# Nanobody design against a Vulcanimicrobiota cytochrome c

The target was a cytochrome c, a heme protein, from a Vulcanimicrobiota bacterium; the sequence may represent a single domain.

Target sequence: MLLSLSSLPALILGAPGATRAAASRADAGAVVRGRYLVLIGNCNDCHTPGWRDSDGTLPQSQWLTGNRIGFRGAWGTSYPANLRLEFQMLGEDQWAIAIRTRGGHPPMPWHDLRVLTPADRHAIYAFIKSLGGAGVPAPAALPPWREPATPYIETRPRNPSSAS

Starting nanobody (VHH, 121 residues): EVQLVESGGGTVQPGGSLRLSCEVSGTIIDFEQLGWDRQAPGKQRELVATIRLLGIIDYADSVKGRFAISRDKDKNTVYLEMNNLKPEDTAVYYCDVLPGFQIFGPGPFSWGQGTQVTVSS

Computed backbone of the complex, before any changes:
């Protein structure tokens, strides 16, 4: 009794995995670099509640959710934004335009952000985007005639008592 | 630099409706925050409604459910629909703006000259 074995040719499935893996490694590298840039750029100092009190040890799940402590000056009162929520709505092209063109109130260092290289600008975006959305929006900015109900830091220099 | 012109004020009876408009012009490319505030005679100025760049809207408790803020991005115009008006809504209404994109430093809050809303009993 002879059974004919049908030979099927080996099907070589071309996988785009090498191209996808290279893109994934580039994205992972940008995320790692972005995390570093966020840390040394002090984004957490203002945008992460309790960061300084923890000596920078808060878990990454709590990073960059914005703050209810205001910064008050001649312009009124501004609040560190919830970057987790804003970056879910913000496209990378909008981010690039924003940091090249925006000014803002102290202490936000827009002038330092403007000197970021395109790669580092992308890295920061990639990292913050990777955190996903969390928390609630920070309070809206207040005009100069409105005193905040929240705690705030007065940013205006004060003159010493001048009895002179 | 930023110019704001409010319009649409007037006199209405209690329960009436008005629509305020604010045209924003100047060298601003975009807005961080737009809003309405009001000042009644003898009272402090108060925030009424705000709309932020990403669509977050806030209202004062006294106007929630009666007032609606919106914007027309194409015309740089913000609106305040005021429904079920009450005598305590009588005030001068001001439009305000916090500019978003500024090349030469922080954009200050700016506001217009206001439009009178009178709700007569």
């Amino acid at each position: 009794m002879l059974l004919s074995l049908s030979s099927l040719p080996a099907l070589i499935l071309g996988a785009p995995g090498a191209t996808r893996a290279a893109a994934s490694r580039a994205d992972a590298g940008a995320v790692v670099r972005g995390r570093y840039l966020v840390l040394i750029g002090n984004c957490n100092d203002c945008h992460t509640p309790g960061w300084r009190d923890s000596d920078g040890t808060l878990p990454q799940s709590q990073w960059l959710t914005g703050n209810r402590i205001g910064f008050r000056g001649a312009w009124g009162t501004s609040y560190p934004a919830n970057l987790r929520l804003e970056f879910q709505m913000l496209g990378e092209d909008q981010w690039a335009i924003a940091i090249r063109t925006r000014g803002g109130h102290p202490p936000m260092p827009w002038h330092d952000l403007r000197v970021l290289t395109p790669a580092d600008r992308h890295a920061i975006y990639a990292f913050i985007k990777s955190l996903g959305g969390a928390g609630v929006p920070a309070p809206a900015a207040l005009p100069p005639w409105r005193e905040p109900a929240t705690p705030y830091i007065e940013t205006r220099p004060r003159n010493p008592s001048s009895a002179s | 630099e930023v110019q704001l012109v409010e319009s649409g004020g007037g006199t209405v009876q209690p329960g009436g409706s008005l629509r305020l408009s604010c045209e924003v012009s100047g060298t601003i490319i975009d807005f961080e925050q737009l809003g309405w505030d009001r000042q009644a005679p003898g009272k402090q100025r108060e925030l009424v409604a705000t709309i932020r760049l990403l669509g977050i809207i806030d209202y004062a408790d006294s106007v929630k459910g009666r007032f609606a803020i919106s914007r027309d991005k194409d015309k740089n115009t913000v609106y305040l629909e005021m429904n079920n008006l009450k005598p305590e809504d009588t005030a001068v209404y001001y439009c305000d703006v916090l500019p978003g994109f500024q090349i030469f430093g922080p954009g200050p809050f700016s506001w217009g000259q206001g439009t009178q809303v009178t709700v007569s009993s």

The site comprised a proline-rich target loop (P137–W145), the target's R102–H105 loop and a helical patch around its E86 and M89. Numbering is sequential along each chain rather than by an antibody scheme.

All structures and outcomes here reflect a prediction model's view of the interface, not laboratory measurements. Each design was built on the current lead, initially the starting nanobody, and compared with it.

## Design 1: R52→L, L98→I, F109→L

In the binder's CDR2, R52 hydrogen-bonded to the backbone of target A138 and P139. In CDR3, L98 grazed target H105 and A141, while F109 lay along target A141–P144.

The design came out far behind in the prediction and could not be placed with confidence. Leucine can neither donate arginine's hydrogen bonds nor cover as much surface as phenylalanine, so the hold on the proline-rich loop probably suffered.

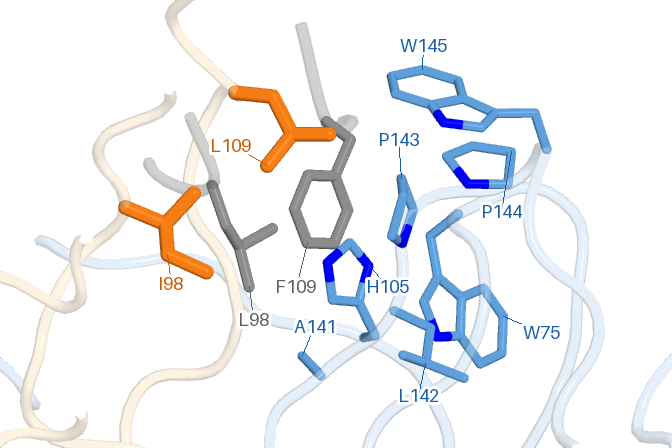
F109→L and L98→I near target H105 and A141–W145, with old side chains in gray, new ones in orange and target residues in blue. These views use one predicted model apiece and draw its polar contacts as dashes; the description keeps to bonds found in a majority of the models.

## Design 2: R52→Y, L54→I, G107→N, F109→V

Binder R52 and F109 both held the proline-rich loop. L54 in CDR2 rested on target E86 and M89, and G107 in CDR3 brushed target H105.

The calculation disfavored this set, and no reliable pose emerged. Losing the arginine and the phenyl ring was a plausible cause, though the four mutations could not be separated.

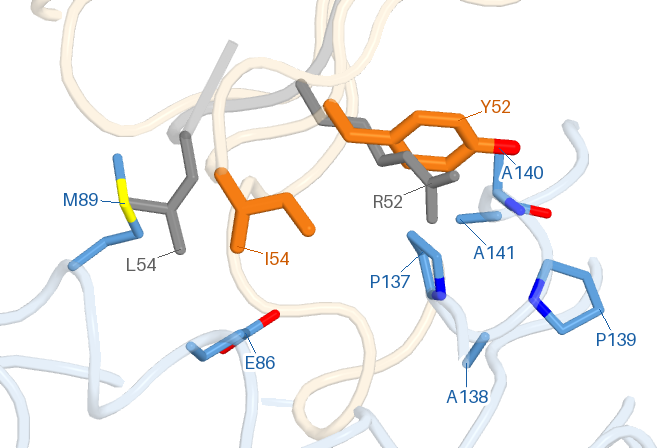
R52→Y and L54→I, laid onto the earlier pose, with target E86, M89 and P137–A141.

## Design 3: R52→Y, F101→W

Binder R52 bonded to the target backbone, whereas F101 in CDR3 only skimmed target T101 and R102.

A large predicted loss followed, again without a dependable pose. All three designs lacking R52 had fallen behind, suggesting that its hydrogen bonds helped position the binder.

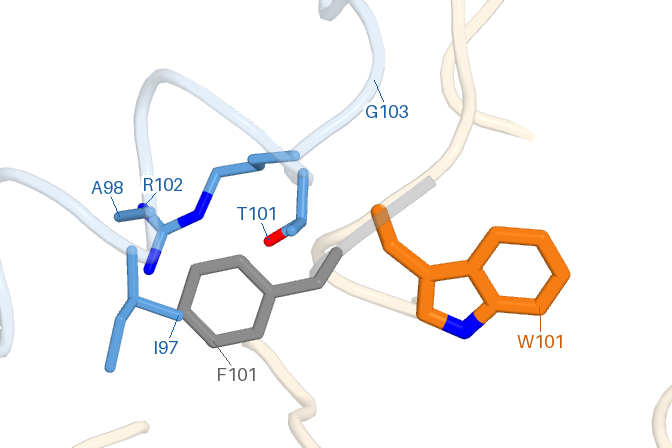
F101→W beside target I97, A98 and T101–G103.

## Design 4: F101→W, Q102→S

Binder F101 and Q102, neighbors in CDR3, made only glancing contact around target T101–G103.

This pair was predicted to bind more tightly and became the current lead. W101 lay against target G103 and formed a backbone-to-backbone hydrogen bond with it, while S102 grazed the same residue. Glycine leaves its backbone exposed, which may have allowed this close approach. Since tryptophan was tolerated here, R52→Y became the likelier cause of design 3's loss.

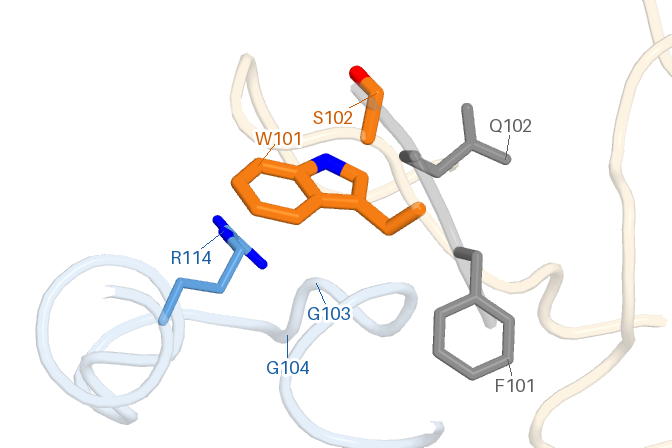
F101→W and Q102→S near target G103, G104 and R114, with the old binder laid onto the new pose.

## Design 5: E32→S, I56→V, L98→Y, W101→H

Binder E32 in CDR1 formed a salt bridge with target R102, and I56 in CDR2 touched target M89 and P137. L98 grazed target H105 and A141, and W101 bonded to target G103.

The design came out ahead in the prediction, and all four mutations were carried forward. The pose shifted, leaving S32 and H101 without steady contacts. V56 stayed on target P137, and Y98 settled against target A141. Binder F31 gained target L90 and Q94, and binder L53 gained target E86, although F109 left target P144. Broader packing on the helical patch apparently outweighed the lost salt bridge and hydrogen bond.

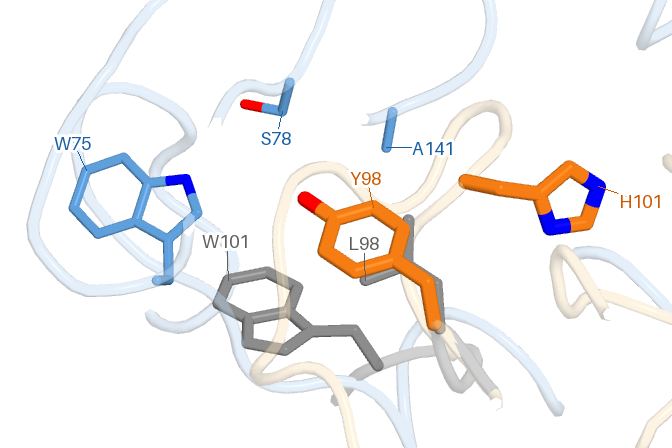
W101→H and L98→Y with target W75, S78 and A141, with the old binder laid onto the new pose.

## Design 6: S102→A, G105→F

Neither S102 nor G105, both in the binder's CDR3, had a steady target contact in the current lead.

By the model, the variant was less likely to bind. F105 reached target G103 and G104, and A102 brushed target R102 and G103. Binder W111 gained target W145, but L53 lost target E86. These contacts did not clearly explain the loss; removing a glycine may have restricted the loop.

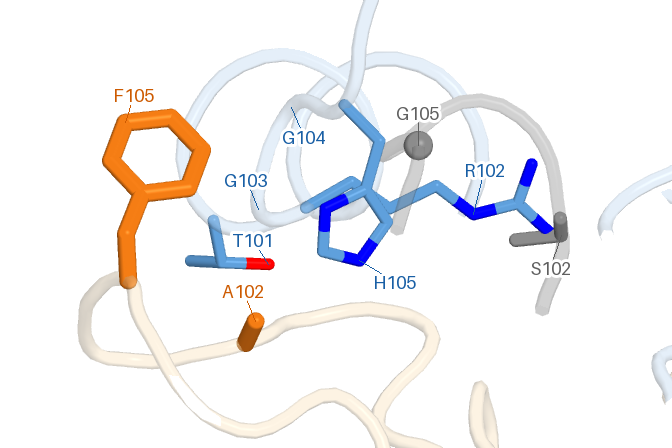
G105→F and S102→A beside target T101–H105, with the old binder laid onto the new pose.

## Design 7: L53→R, G100→A, I103→Y

Binder L53 in CDR2 sat on target E86 and L90. G100 and I103 in CDR3 had no lasting contacts.

The result was a predicted loss. In a shifted pose, R53 lay close to target R102, bringing two positive charges together. A100 barely reached the target, and Y103 found no partner. Binder F31 and L54 lost helical contacts, so weaker packing there, perhaps with charge repulsion, seemed to outweigh gains at target P144 and W145.

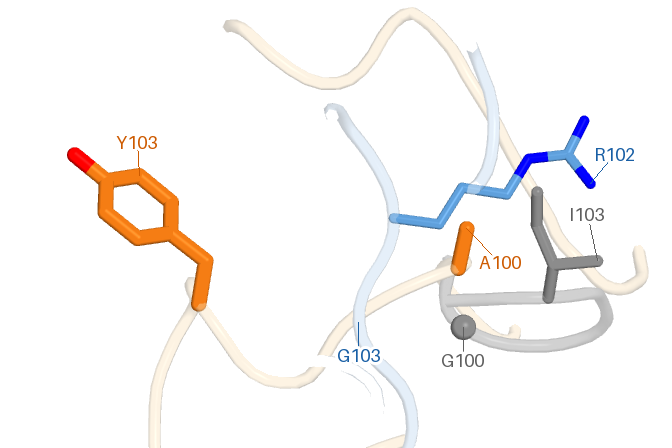
I103→Y and G100→A near target R102 and G103, with the old binder laid onto the new pose.

## Design 8: V56→I, D58→E, Y98→L, H101→F

In the binder's CDR2, V56 touched target P137 and D58 skimmed target A140. Y98 rested on target A141, while H101 had no steady partner.

The calculation strongly disfavored the combination. I56 kept target P137, but E58 lost contact, and L98 and F101 only grazed the target. Binder F31 and L53 both left target L90, and Q33 lost its packing on target A140. Giving up the tyrosine ring may have contributed to this general loosening.

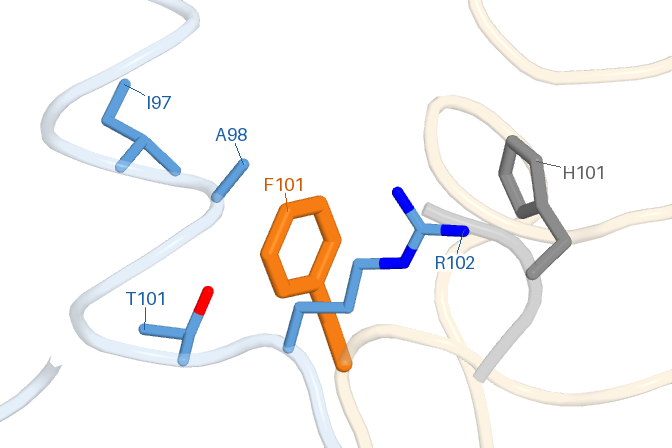
H101→F near target I97, A98, T101 and R102, with the old binder laid onto the new pose.

## Design 9: I28→D, P106→G, P108→F

Binder I28 in CDR1 brushed target I97. In CDR3, P106 had no steady contact in the current lead, and P108 just reached target H105.

The calculation favored this design, making it the current lead. F108 packed against target A74 and W75, and G106 formed a backbone-to-backbone hydrogen bond with target G103, while D28 stayed off the interface. Binder G107 and S102 gained hydrogen bonds to target H105 and E86, respectively. Binder F104 took over target L90 from F31 and L53. Proline restricts the backbone and lacks an amide hydrogen, so replacing two plausibly let CDR3 fit more closely.

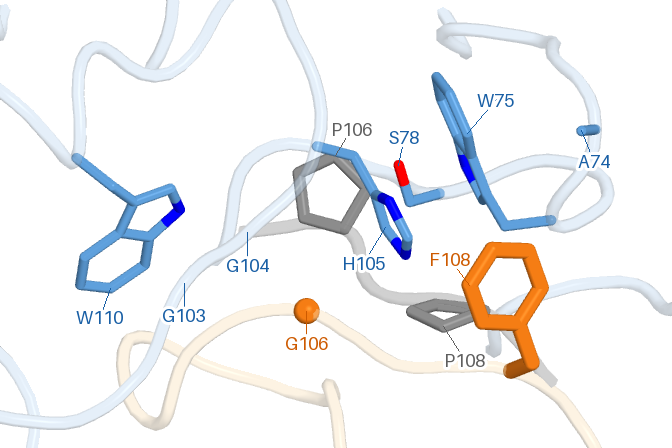
P106→G and P108→F with target A74, W75, S78, G103–H105 and W110.

## Design 10: R52→W, G107→S

Binder R52 bonded to the backbone of target A138 and lay on target A140. The backbone of binder G107 bonded to target H105.

Predicted binding was weaker. W52 still covered target A140, but both hydrogen bonds disappeared, and binder I103 and F104 came off target L90. A large ring apparently could not substitute for arginine's polar tip, and serine may have disturbed a loop shape suited to glycine.

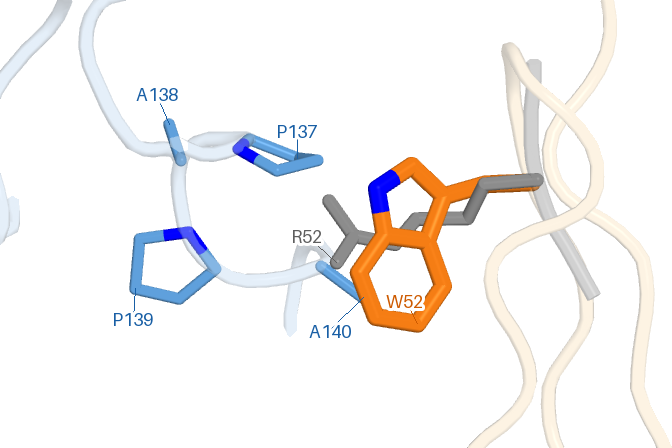
R52→W beside target P137–A140.

## Design 11: F104→L, F109→M

Both phenylalanines lay in the binder's CDR3. F104 covered target L90 and A98, with a backbone hydrogen bond to target R102, and F109 spanned target A141–P143.

The pair fell behind in the prediction. The pose shifted: L104 touched target L90 and Q94 without the hydrogen bond, and M109 kept only target P143. Despite some new packing, binder Y98 lost its bond to target H105, and L47 left target W145. Flat rings probably fitted these surfaces better than aliphatic chains.

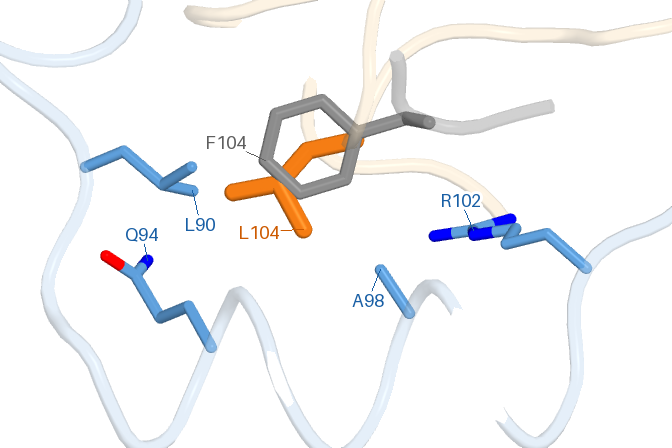
F104→L with target L90, Q94, A98 and R102.

## Design 12: Q33→V, L53→W

Binder Q33 in CDR1 lay on target A140 and A141 and hydrogen-bonded to the latter's backbone. L53 rested on target E86.

The model rated this variant much less likely to bind. W53 added target L90, but V33 made no steady contact, and framework residues L47 and W111 lost packing at the target's P143–W145 end. Short, nonpolar valine could not reproduce glutamine's bond, which may have released that loop.

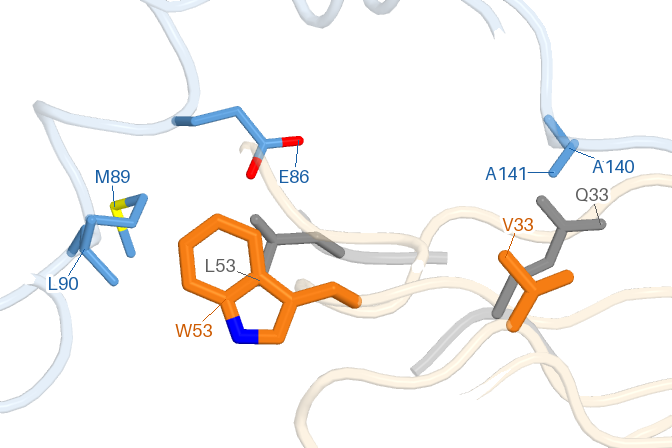
L53→W and Q33→V with target E86, M89, L90, A140 and A141.

## Design 13: F31→L, L54→S, Y98→W, F108→Y

Binder F31 touched target Q94, and L54 covered target L85 and M89. Y98 bonded to target H105 and rested on target A141, while F108 lay against target A74 and W75.

The design finished far behind in the prediction, with no trustworthy pose. Serine would cover little of the hydrophobic patch, and tryptophan lacks tyrosine's hydroxyl, but no single mutation could be blamed.

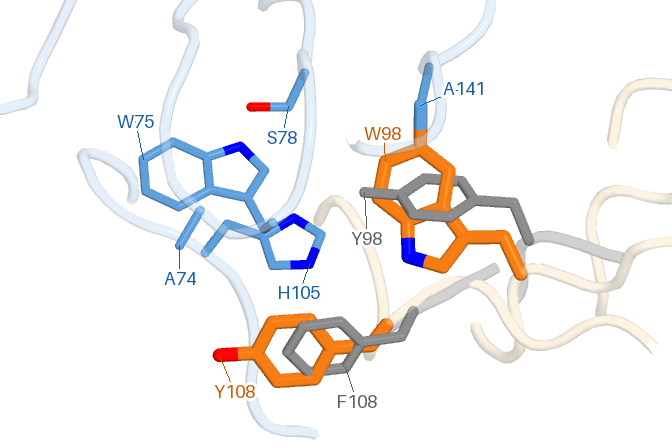
Y98→W and F108→Y near target A74, W75, S78, H105 and A141.

## Design 14: Q33→E, D58→E

Binder Q33 bonded to the backbone of target A141, and D58 only grazed target A140.

The predicted loss was large, and the binder's placement became uncertain. Glutamate resembles glutamine in shape but cannot donate a hydrogen bond to a backbone carbonyl. That was a plausible cause, although D58→E had also appeared in design 8's large loss.

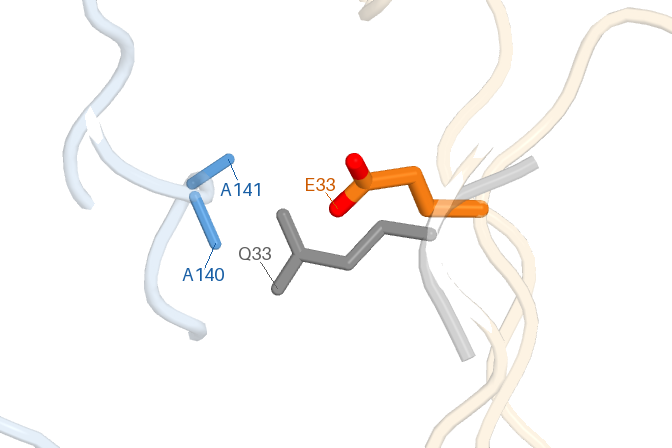
Q33→E beside target A140 and A141.

## Design 15: L53→R, L54→R, Y98→H, F104→L

Binder L53 and L54 covered target E86, L85 and M89. Y98 bonded to target H105, and F104 engaged target L90, A98 and R102.

The variant was predicted to bind much more weakly. R53 formed a salt bridge with target E86, and R54 retained leucine's contacts. However, H98 lost the hydrogen bond, L104 traded its partners for target W110, and binder F108 left target A74. The new charge pair apparently could not offset a poorer CDR3 fit.

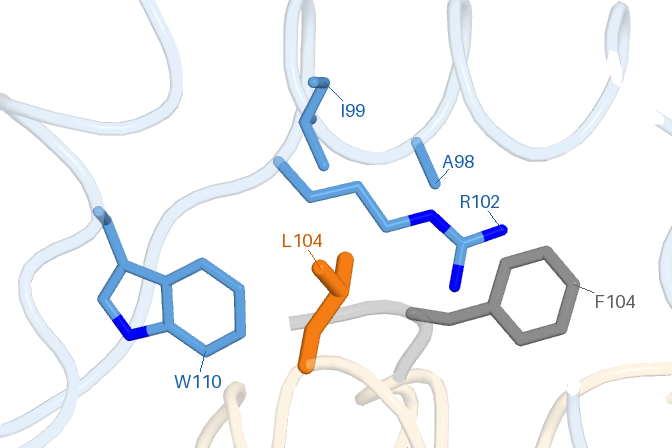
F104→L with target A98, I99, R102 and W110, with the old binder laid onto the new pose.

## The best design

Design 9 was the best overall, far ahead of the start in the prediction, with a moderately confident interface. It carried I28→D, E32→S, I56→V, L98→Y, F101→H, Q102→S, P106→G and P108→F.

Its sequence: EVQLVESGGGTVQPGGSLRLSCEVSGTDIDFSQLGWDRQAPGKQRELVATIRLLGVIDYADSVKGRFAISRDKDKNTVYLEMNNLKPEDTAVYYCDVYPGHSIFGGGFFSWGQGTQVTVSS

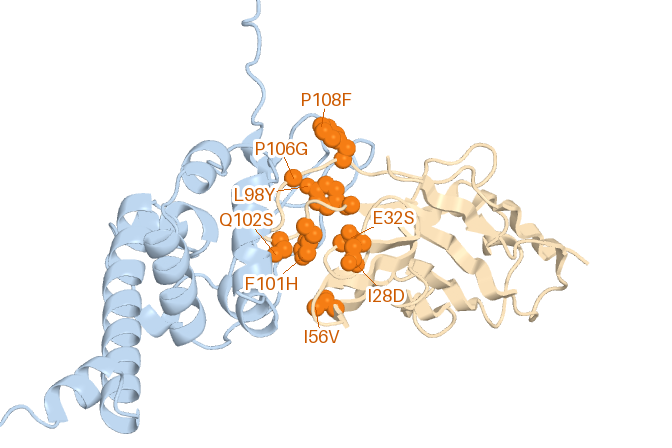
The whole final complex, with the target in pale blue, the binder in pale orange and side chains that differ from the start as orange spheres.

## What the target wants from a binder

Because mutations came in groups, preferences at single positions remain inferences. Along the target's proline-rich loop, the predictions favored hydrogen-bond donors at binder Q33 and R52 and an aromatic ring at F109. Framework residues D37, R45, L47 and W111 surrounded target W145.

In CDR3, they favored Y98 bonding to target H105, S102 bonding to target E86, and glycines at 106 and 107 for close backbone contact. Phenylalanines suited binder position 104, against target L90 and A98, and 108, against target A74 and W75. Nonpolar F31, L53, L54 and I103 completed the packing on the target's helices.

The predictions argued against replacing binder Q33 or R52, shrinking the aromatics at 98, 104 and 109, or putting arginine at 53. They favored backbone hydrogen bonds and broad nonpolar packing over designs that gained an isolated contact or salt bridge at their expense.